# Editing a minibinder against flavodoxin

Target, flavodoxin: MLEGDAKVAKILIAYASMSGNTESIADLIKVSLDAFDHEVVLQEMEGMDAEELLAYDGIILGSYTWGDGELPFEAEDFHDDLENIDLAGKKVAVFGSGDTAYELFCEAVTIFEERLVERGAELVQEGLKIELAPEDEEDVEKCSNFAIAFAEKF

Starting binder, 88 residues: MSRMERLADRLERAIIHKARKLKRRGEDVDAYIEALLKAFEEGDAEELGEILKLGEMSRRQEEELYSEFFKQPERARRIIRALREIAR

Predicted starting complex, target first:
């Protein structure tokens, strides 16, 4: 069919959050993406089957950073499961929350970016790193601009 | 279940998970247990934060969570028991 077959991207935002700070970033990204015609799903990593990523055109992963630069438990199993997934053809980006008191600020962003690229995904933009929650106007703009840039890759 | 109780449950899972990672890497699980035991016995939220380094909480959120955590001594005992099993 010709009419109504114009494709919109299916975009997944999958995140790990303990206190809600990373969730707040994910929420702002979703609100900004909802301004476009794309289908946007927001979901926690915990309990998610990593093969679900294969149903999406765009994938945004978000995680906070734990310990001395390690993934939190919610994200670690998901990251491990990605080892067996072929993400060729997918456009991806990563965001994270962290605390600048730690030397490896937002290292989870780098960890996921590396795994996604290793799995064949196209990393389309620089990762978004926010200290704790997006509380001031600058942080909110960073989240919105990140989402807009991602949406425009389709 | 209150929001703080849910966070305390997640914290307990995080503490146990970190011990499993140390064990898999051949690192010193006993030193981790000793540091945690001291923080629990003293009710030392700052020390617990330094041990765990969770990274997603403001200082106020950490103080609230850890303070609530220390009010539950059975939880600390359960954690230490589990960690000792992991270390064996």
């Amino acid at each position: 069919m010709l009419e109504g077959d114009a494709k919109v991207a299916k975009i997944l935002i999958a995140y790990a959050s303990m206190s809600g700070n990373t969730e707040s970033i994910a929420d702002l990204i979703k609100v900004s993406l909802d301004a476009f015609d794309h289908e946007v799903v927001l979901q926690e990593m915990e309990g998610m089957d990593a093969e679900e990523l294969l149903a999406y055109d765009g994938i945004i992963l978000g995680s906070y950073t734990w310990g001395d630069g390690e993934l939190p438990f919610e994200a670690e199993d998901f990251h491990d499961d990605l080892e067996n997934i072929d993400l060729a053809g997918k456009k991806v980006a990563v965001f994270g929350s962290g605390d600048t008191a730690y030397e490896l600020f937002c290292e989870a962003v780098t960890i996921f970016e590396e795994r996604l690229v290793e799995r064949g995904a196209e990393l389309v933009q620089e990762g978004l790193k926010i200290e704790l929650a997006p509380e001031d106007e600058e942080d909110v703009e960073k989240c919105s601009n990140f989402a807009i840039a991602f949406a425009e890759k389709f | 279940m209150s929001r703080m109780e849910r966070l305390a449950d997640r914290l307990e899972r995080a503490i146990i998970h970190k011990a499993r990672k140390l064990k898999r890497r051949g690192e010193d699980v006993d030193a981790y247990i000793e540091a945690l035991l001291k923080a629990f016995e003293e009710g030392d939220a700052e020390e617990l934060g330094e041990i765990l380094k969770l990274g997603e909480m403001s200082r106020r959120q950490e103080e609230e969570l850890y303070s609530e955590f220390f009010k539950q001594p059975e939880r600390a005992r359960r954690i230490i028991r589990a960690l000792r099993e992991i270390a064996r």

The site on flavodoxin combines a largely polar stretch from Ser17 to Thr22, a hydrophobic surface formed by Met18, Trp66 and Phe73, and the acidic residues Glu46, Asp68, Glu70 and Glu76. The binder meets it with helix 1 and a loop that includes positions 53 to 58.

The structures here are computed, so every effect on binding is a prediction rather than a measurement. All edits are to the binder, and each variant is built from and compared with the incumbent, the best design so far.

## 1. Arg25→Asn and Leu52→Arg

What happens with Arg25→Asn in helix 1 and Leu52→Arg in helix 3?

Result: Predicted affinity is lower. Arg25 forms a salt bridge with target Glu70, while Leu52 has no lasting partner. The variant cannot be placed reliably, but losing that charge pair is a plausible cost.

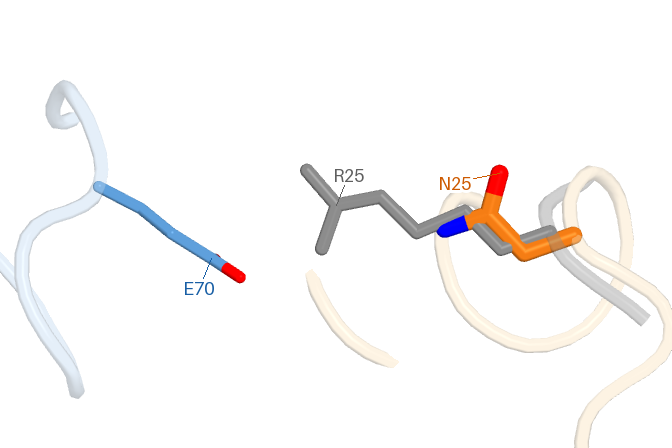
Arg25→Asn overlaid on the incumbent's pose near target Glu70, with the old side chain gray, the new one orange and the target blue. These views use one predicted model apiece and draw its polar contacts as dashes; some don't hold up in repeat predictions, and the text doesn't count them.

## 2. Lys18→Arg and Glu62→Pro

How does the binder fare with Lys18→Arg in helix 1 and Glu62→Pro in helix 4?

Result: It comes out far behind in the prediction. Lys18 rests on target Trp66, and Glu62 grazes target Tyr102. Arginine is bulkier than lysine and proline can break a helix, but without a dependable pose the cause stays open.

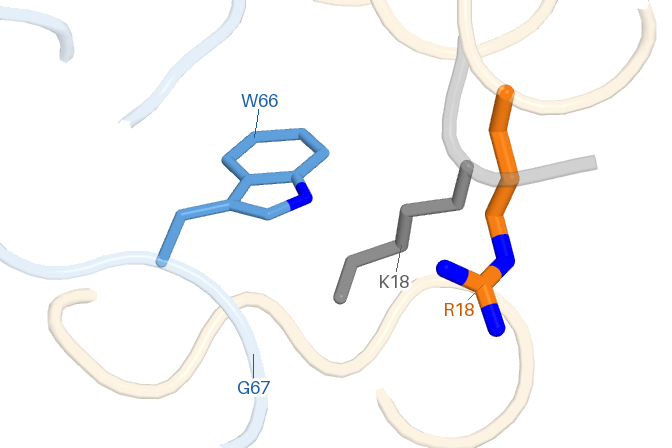
Lys18→Arg beside target Trp66 and Gly67.

## 3. Ala14→Trp and Lys18→Ala

What follows from Ala14→Trp and Lys18→Ala, a turn apart in helix 1?

Result: The variant is predicted to bind more weakly. Ala14 lies against target Phe73, where tryptophan may not fit, and alanine at 18 may fall short of target Trp66. Both are inferences, since the new placement is uncertain.

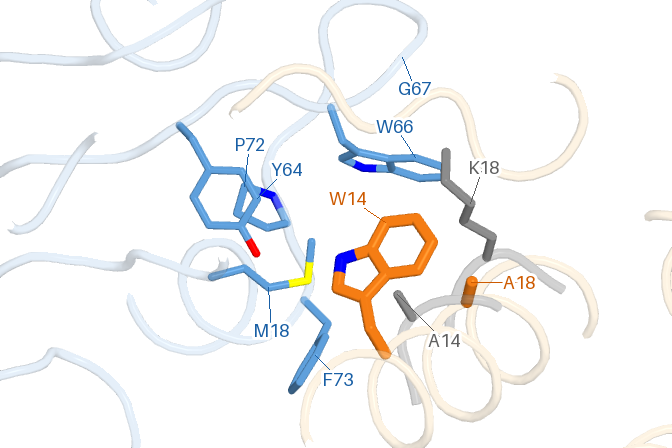
Ala14→Trp and Lys18→Ala with target Met18, Trp66 and Phe73.

## 4. Lys21→Arg and Lys53→Gly

Do Lys21→Arg in helix 1 and Lys53→Gly in the loop help or hurt?

Result: Predicted affinity is much lower, and no trustworthy pose emerges. Lys21 pairs with target Glu70 and Glu76. Lys53 leans on target Tyr102 and shares a backbone hydrogen bond with target Gly67. Arginine preserves the charge, whereas glycine removes a side chain and may loosen the loop.

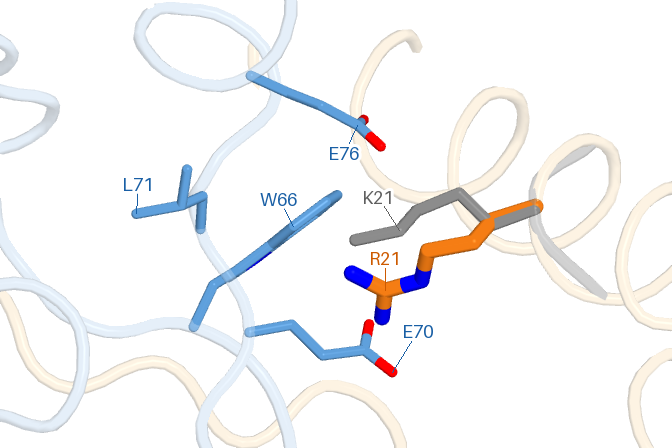
Lys21→Arg overlaid on the incumbent's pose near target Trp66, Glu70 and Glu76.

## 5. Lys18→Leu and Ser58→Ile

What do two hydrophobic edits, Lys18→Leu and the loop's Ser58→Ile, bring?

Result: The pair is predicted to bind far more weakly. Branched leucine may suit target Trp66 less than flexible lysine does, or isoleucine may crowd target Leu132, which Ser58 only brushes. The modeled complex is too uncertain to decide.

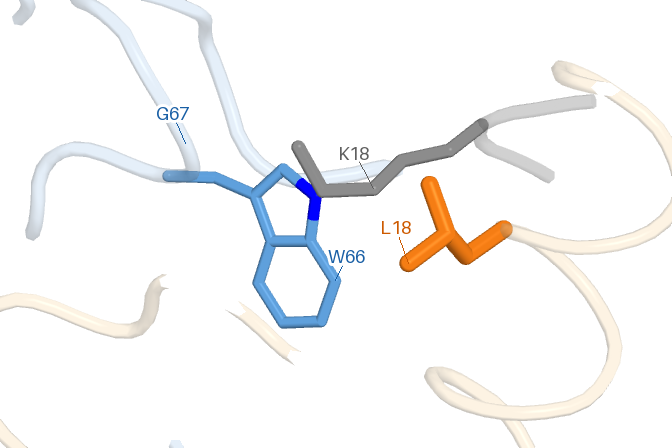
Lys18→Leu beside target Trp66 and Gly67.

## 6. Arg13→His and Lys21→Ile

How does helix 1 respond to Arg13→His with Lys21→Ile?

Result: The variant comes out behind in the prediction, with its placement unresolved. Arg13 touches target Phe73 and pairs with target Glu46. Replacing it along with Lys21 removes positive charge facing an acidic surface, probably sacrificing salt bridges.

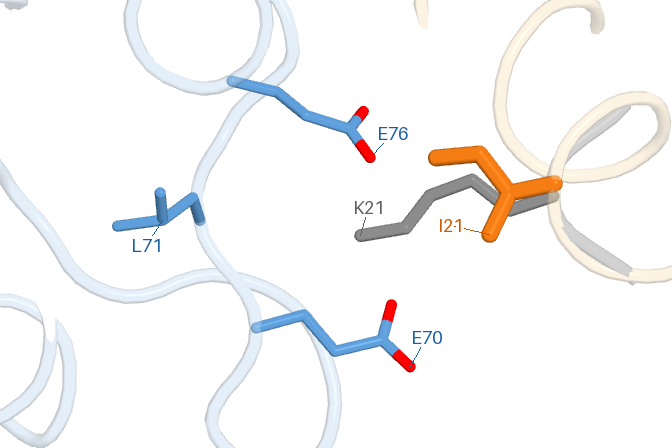
Lys21→Ile overlaid on the incumbent's pose near target Glu70, Leu71 and Glu76.

## 7. Ser58→Gly

What does Ser58→Gly do on its own?

Result: Predicted affinity is about the same, so the starting design remains the incumbent. The glancing contact with target Leu132 disappears, suggesting that it matters little. Elsewhere, binder Met57 gains contact with target Met18, while binder His17 leaves target Trp66.

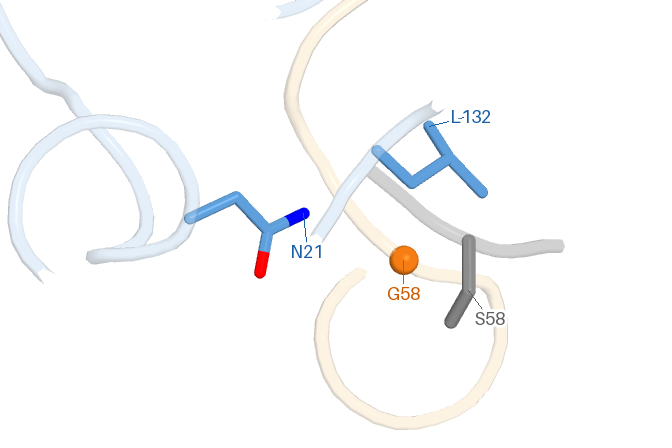
Ser58→Gly near target Asn21 and Leu132.

## 8. Arg10→Ser and Lys21→Arg

What if Lys21→Arg is paired with Arg10→Ser, also in helix 1?

Result: The variant is predicted to bind more tightly and becomes the incumbent. Ser10 keeps contact with target Met18 but loses arginine's hydrogen bond to the target's Ser17 backbone. Arg21 retains the salt bridges to target Glu70 and Glu76, while adding packing against target Trp66 and a hydrogen bond to the target's Leu71 backbone.

Arginine's flat, charged tip suits such mixed acidic and aromatic surroundings, although neither edit is tested alone. The outcome also points to Lys53→Gly as the likelier problem in variant 4.

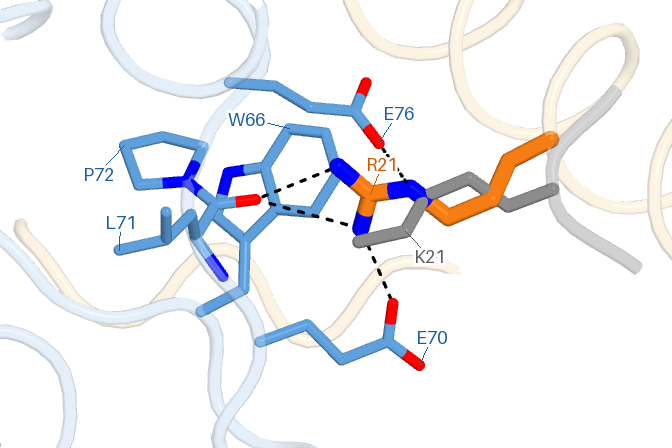
Lys21→Arg among target Trp66, Glu70, Leu71 and Glu76.

## 9. Lys18→Tyr and Ser58→Met

Where do Lys18→Tyr and Ser58→Met leave the design?

Result: It falls far behind in the prediction. In this incumbent, Lys18 both lies on target Trp66 and forms a salt bridge with target Asp68. Tyrosine cannot supply that charge, but the pose is unreliable and methionine may share the blame.

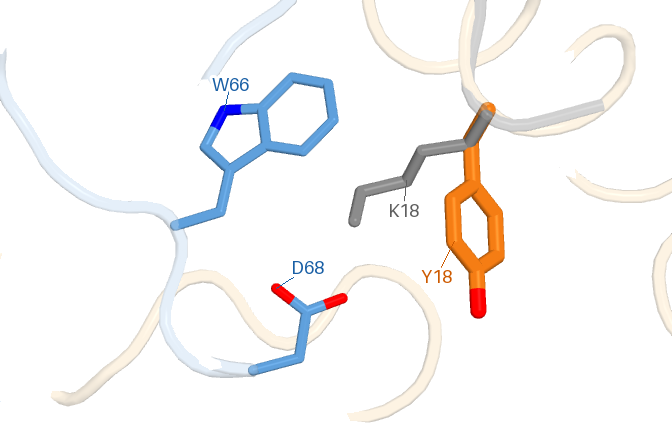
Lys18→Tyr overlaid on the incumbent's pose near target Trp66 and Asp68.

## 10. Arg21→Tyr and Arg24→Tyr

What comes of Arg21→Tyr and Arg24→Tyr, late in helix 1?

Result: Predicted affinity drops sharply, and the binder finds no convincing position. Both arginines pair with target Glu76, and Arg21 also with target Glu70. Neutral rings are presumably poor substitutes against these acids.

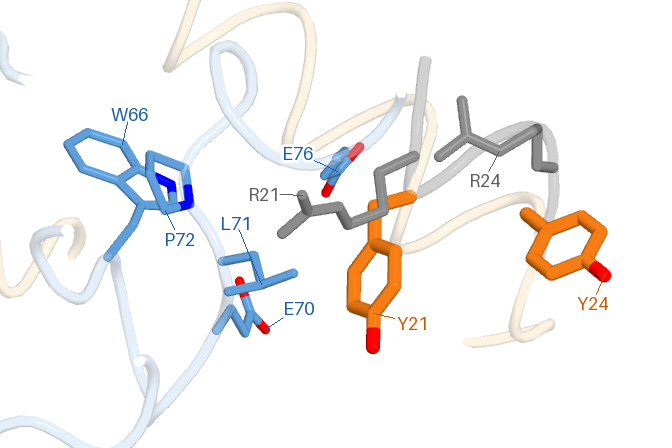
Arg21→Tyr and Arg24→Tyr with target Trp66, Glu70 and Glu76.

## 11. Lys18→Trp

How does Lys18→Trp perform alone?

Result: It is predicted to bind more weakly. Trp18 lies against target Trp66 and Glu70 but gives up the salt bridge to target Asp68. Binder Lys53 takes over that pairing, and the binder's Leu52 backbone gains a hydrogen bond to target Trp66.

However, binder His17 and Arg21 lose their packing against Trp66, and binder Ser10 leaves target Met18. The large ring seems to make its contacts at its neighbors' expense.

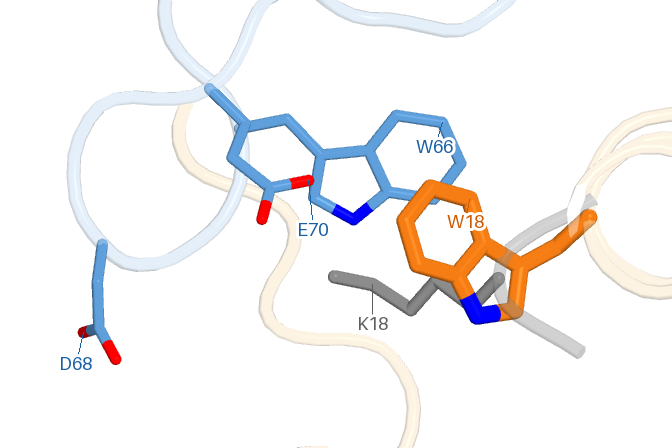
Lys18→Trp beside target Trp66, Asp68 and Glu70.

## 12. Arg3→Tyr and His17→Phe

What is the effect of Arg3→Tyr and His17→Phe in helix 1?

Result: Predicted affinity is higher, and both edits carry forward. Tyr3 preserves the hydrogen bond to the target's Ser19 backbone. Phe17, like histidine, contacts target Trp66 and Phe73, but trades a hydrogen bond to target Glu76 for packing against it. A more hydrophobic ring plausibly suits this aromatic patch, though either edit could be responsible.

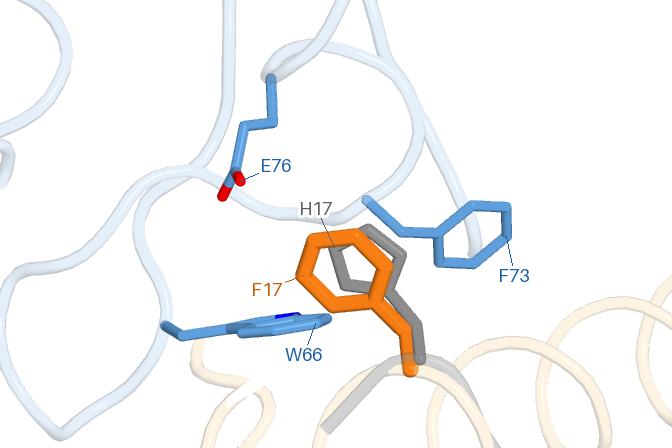
His17→Phe with target Trp66, Phe73 and Glu76.

## 13. Glu56→Gln

What happens when Glu56→Gln turns a loop acid into an amide?

Result: The variant is predicted to bind much more weakly, with no credible pose. Glu56 hydrogen-bonds to the target's Ser17, Ser19 and Thr22 side chains and its Met18, Ser19 and Thr22 backbone. Glutamine is nearly the same size, so the pocket appears to need a charged group that accepts hydrogen bonds through both oxygens.

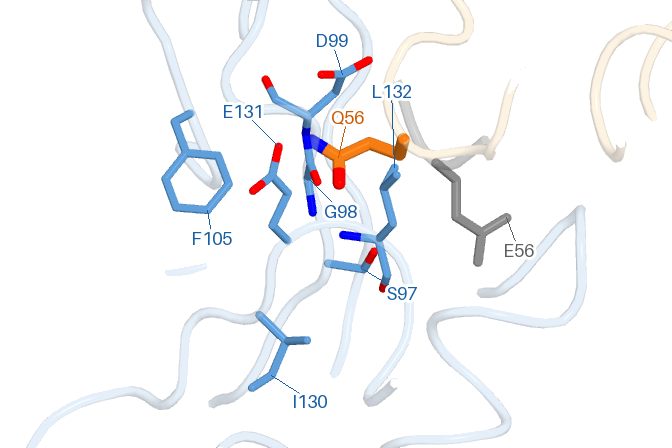
Glu56→Gln overlaid on the incumbent's pose, with target Ser97, Asp99 and Leu132.

## 14. Gly55→Ser and Glu56→Asp

How does the loop take Gly55→Ser together with Glu56→Asp?

Result: The pair comes out behind in the prediction. Where Gly55 makes only light contact, Ser55 bonds to the target's backbone at Thr65 and Asp99 and touches target Tyr102, which binder Lys53 now leaves. Asp56 still bonds to target Ser19 and Asn21 but loses target Ser17, Met18 and Thr22. Aspartate keeps the charge yet is probably too short to fill the pocket.

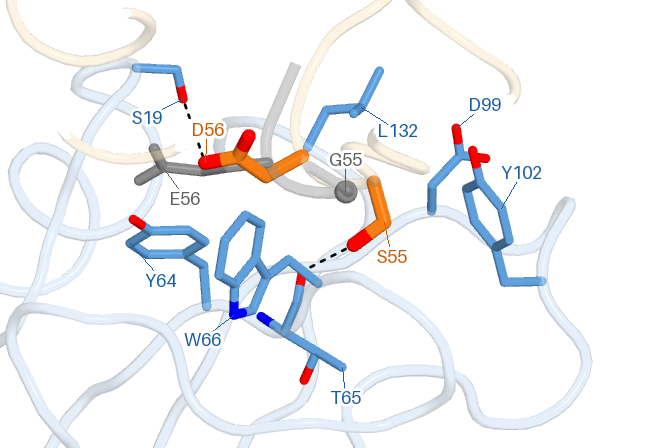
Gly55→Ser and Glu56→Asp with target Ser19, Thr65, Asp99 and Tyr102.

## 15. Arg25→Tyr and Glu56→His

Which way do Arg25→Tyr and Glu56→His move the design?

Result: Predicted affinity is far lower. Tyr25 loses the salt bridge to target Glu70. His56 touches target Met18 and Tyr64 and keeps a backbone bond to target Asn21, but glutamate's side-chain hydrogen bonds vanish. Binder Phe17, Lys18 and Arg21 also come off target Trp66, suggesting a disturbance across the interface.

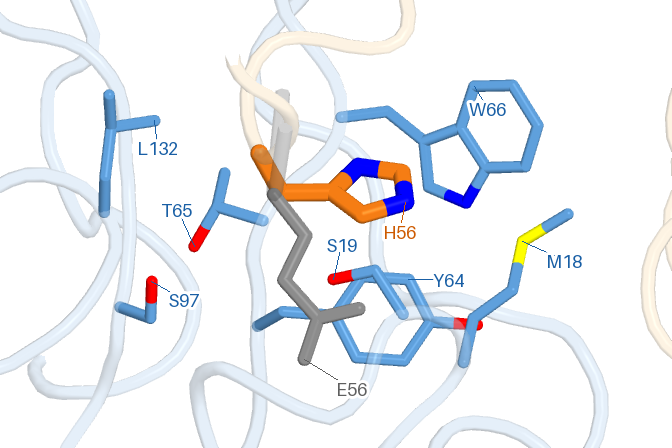
Glu56→His among target Met18, Ser19 and Tyr64.

## 16. Tyr3→Ser and Arg21→Glu

What about Tyr3→Ser and Arg21→Glu, toward opposite ends of helix 1?

Result: This variant is predicted to bind more weakly. Ser3 no longer reaches target Ser19, and Glu21 puts a negative charge near target Glu76, which also loses its salt bridge with binder Arg24. Repulsion likely contributes.

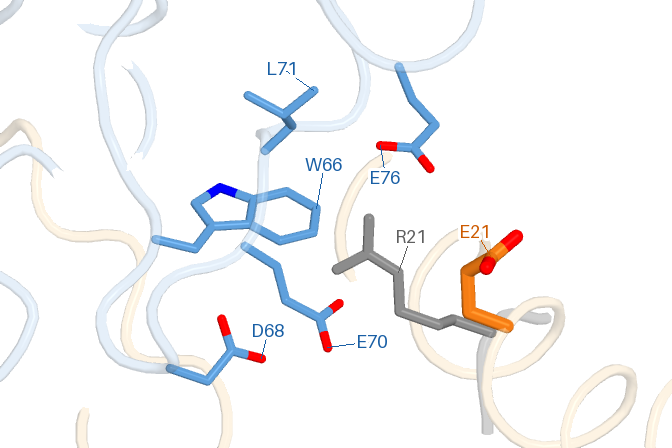
Arg21→Glu near target Asp68, Glu70 and Glu76.

## 17. Arg13→Asn and Arg21→Asp

How do Arg13→Asn and Arg21→Asp compare with the incumbent?

Result: They come out far behind in the prediction. The new contacts cannot be read with confidence, but neither residue can replace the arginines' salt bridges to target Glu46, Glu70 and Glu76, and aspartate may be repelled.

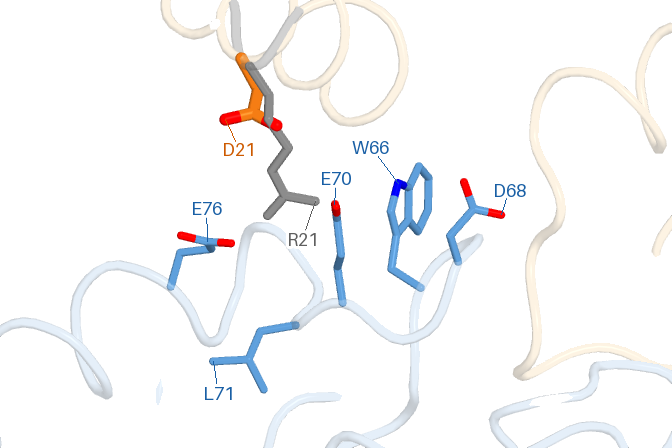
Arg21→Asp near target Trp66, Glu70 and Glu76.

## 18. Ala8→Leu

What does Ala8→Leu in helix 1 change?

Result: The variant comes out ahead in the prediction and becomes the incumbent. Neither side chain consistently touches the target, although binder Tyr3 gains packing against target Ser19. Leucine might steady the binder's fold, but the contacts do not establish a cause.

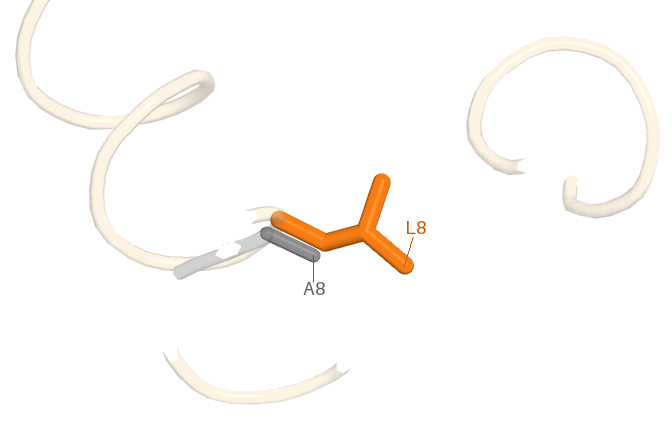
Ala8→Leu, with no target residue close enough to draw.

## The resulting design

Best design overall: MSYMERLLDSLERAIIFKARRLKRRGEDVDAYIEALLKAFEEGDAEELGEILKLGEMSRRQEEELYSEFFKQPERARRIIRALREIAR

It carries Arg3→Tyr, Ala8→Leu, Arg10→Ser, His17→Phe and Lys21→Arg. It is predicted to bind far more tightly than the start, with a confidently modeled interface.

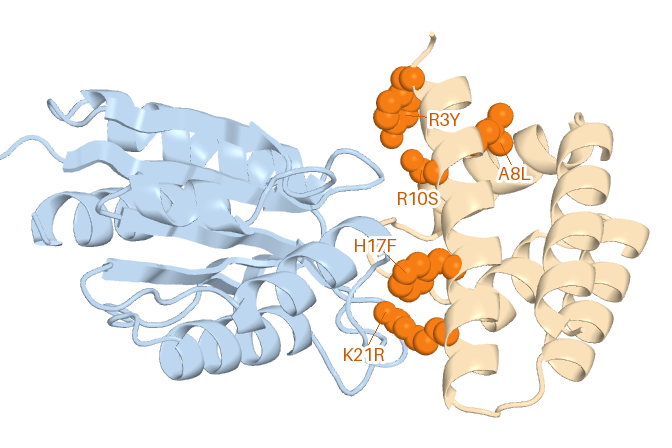
The final complex, with flavodoxin pale blue, the binder pale orange and side chains that differ from the start as orange spheres.

## What flavodoxin wants from a binder

The predictions favor glutamate at binder position 56, with the charge and reach to engage the target's Ser17 to Thr22 stretch. Nearby, the best design keeps Lys53 against target Gly67 and Tyr102, and Leu54 against target Met18 and Trp66.

Along helix 1, they favor arginines at 13, 21, 24 and 25 facing the target's acids. Small Ala14, aromatic Phe17 and flexible Lys18 cover the target's Trp66 and Phe73 patch. Leucine is favored at 8, outside the interface, while Tyr3 and Ser10, like Phe17 and Arg21, are supported only as parts of paired edits.

The predictions argue against neutralizing or shortening Glu56, stripping positive charge from the acid-facing positions, placing an acid at 21, or putting a bulky ring at 18. Of these warnings, only Glu56→Gln and Lys18→Trp rest on single edits.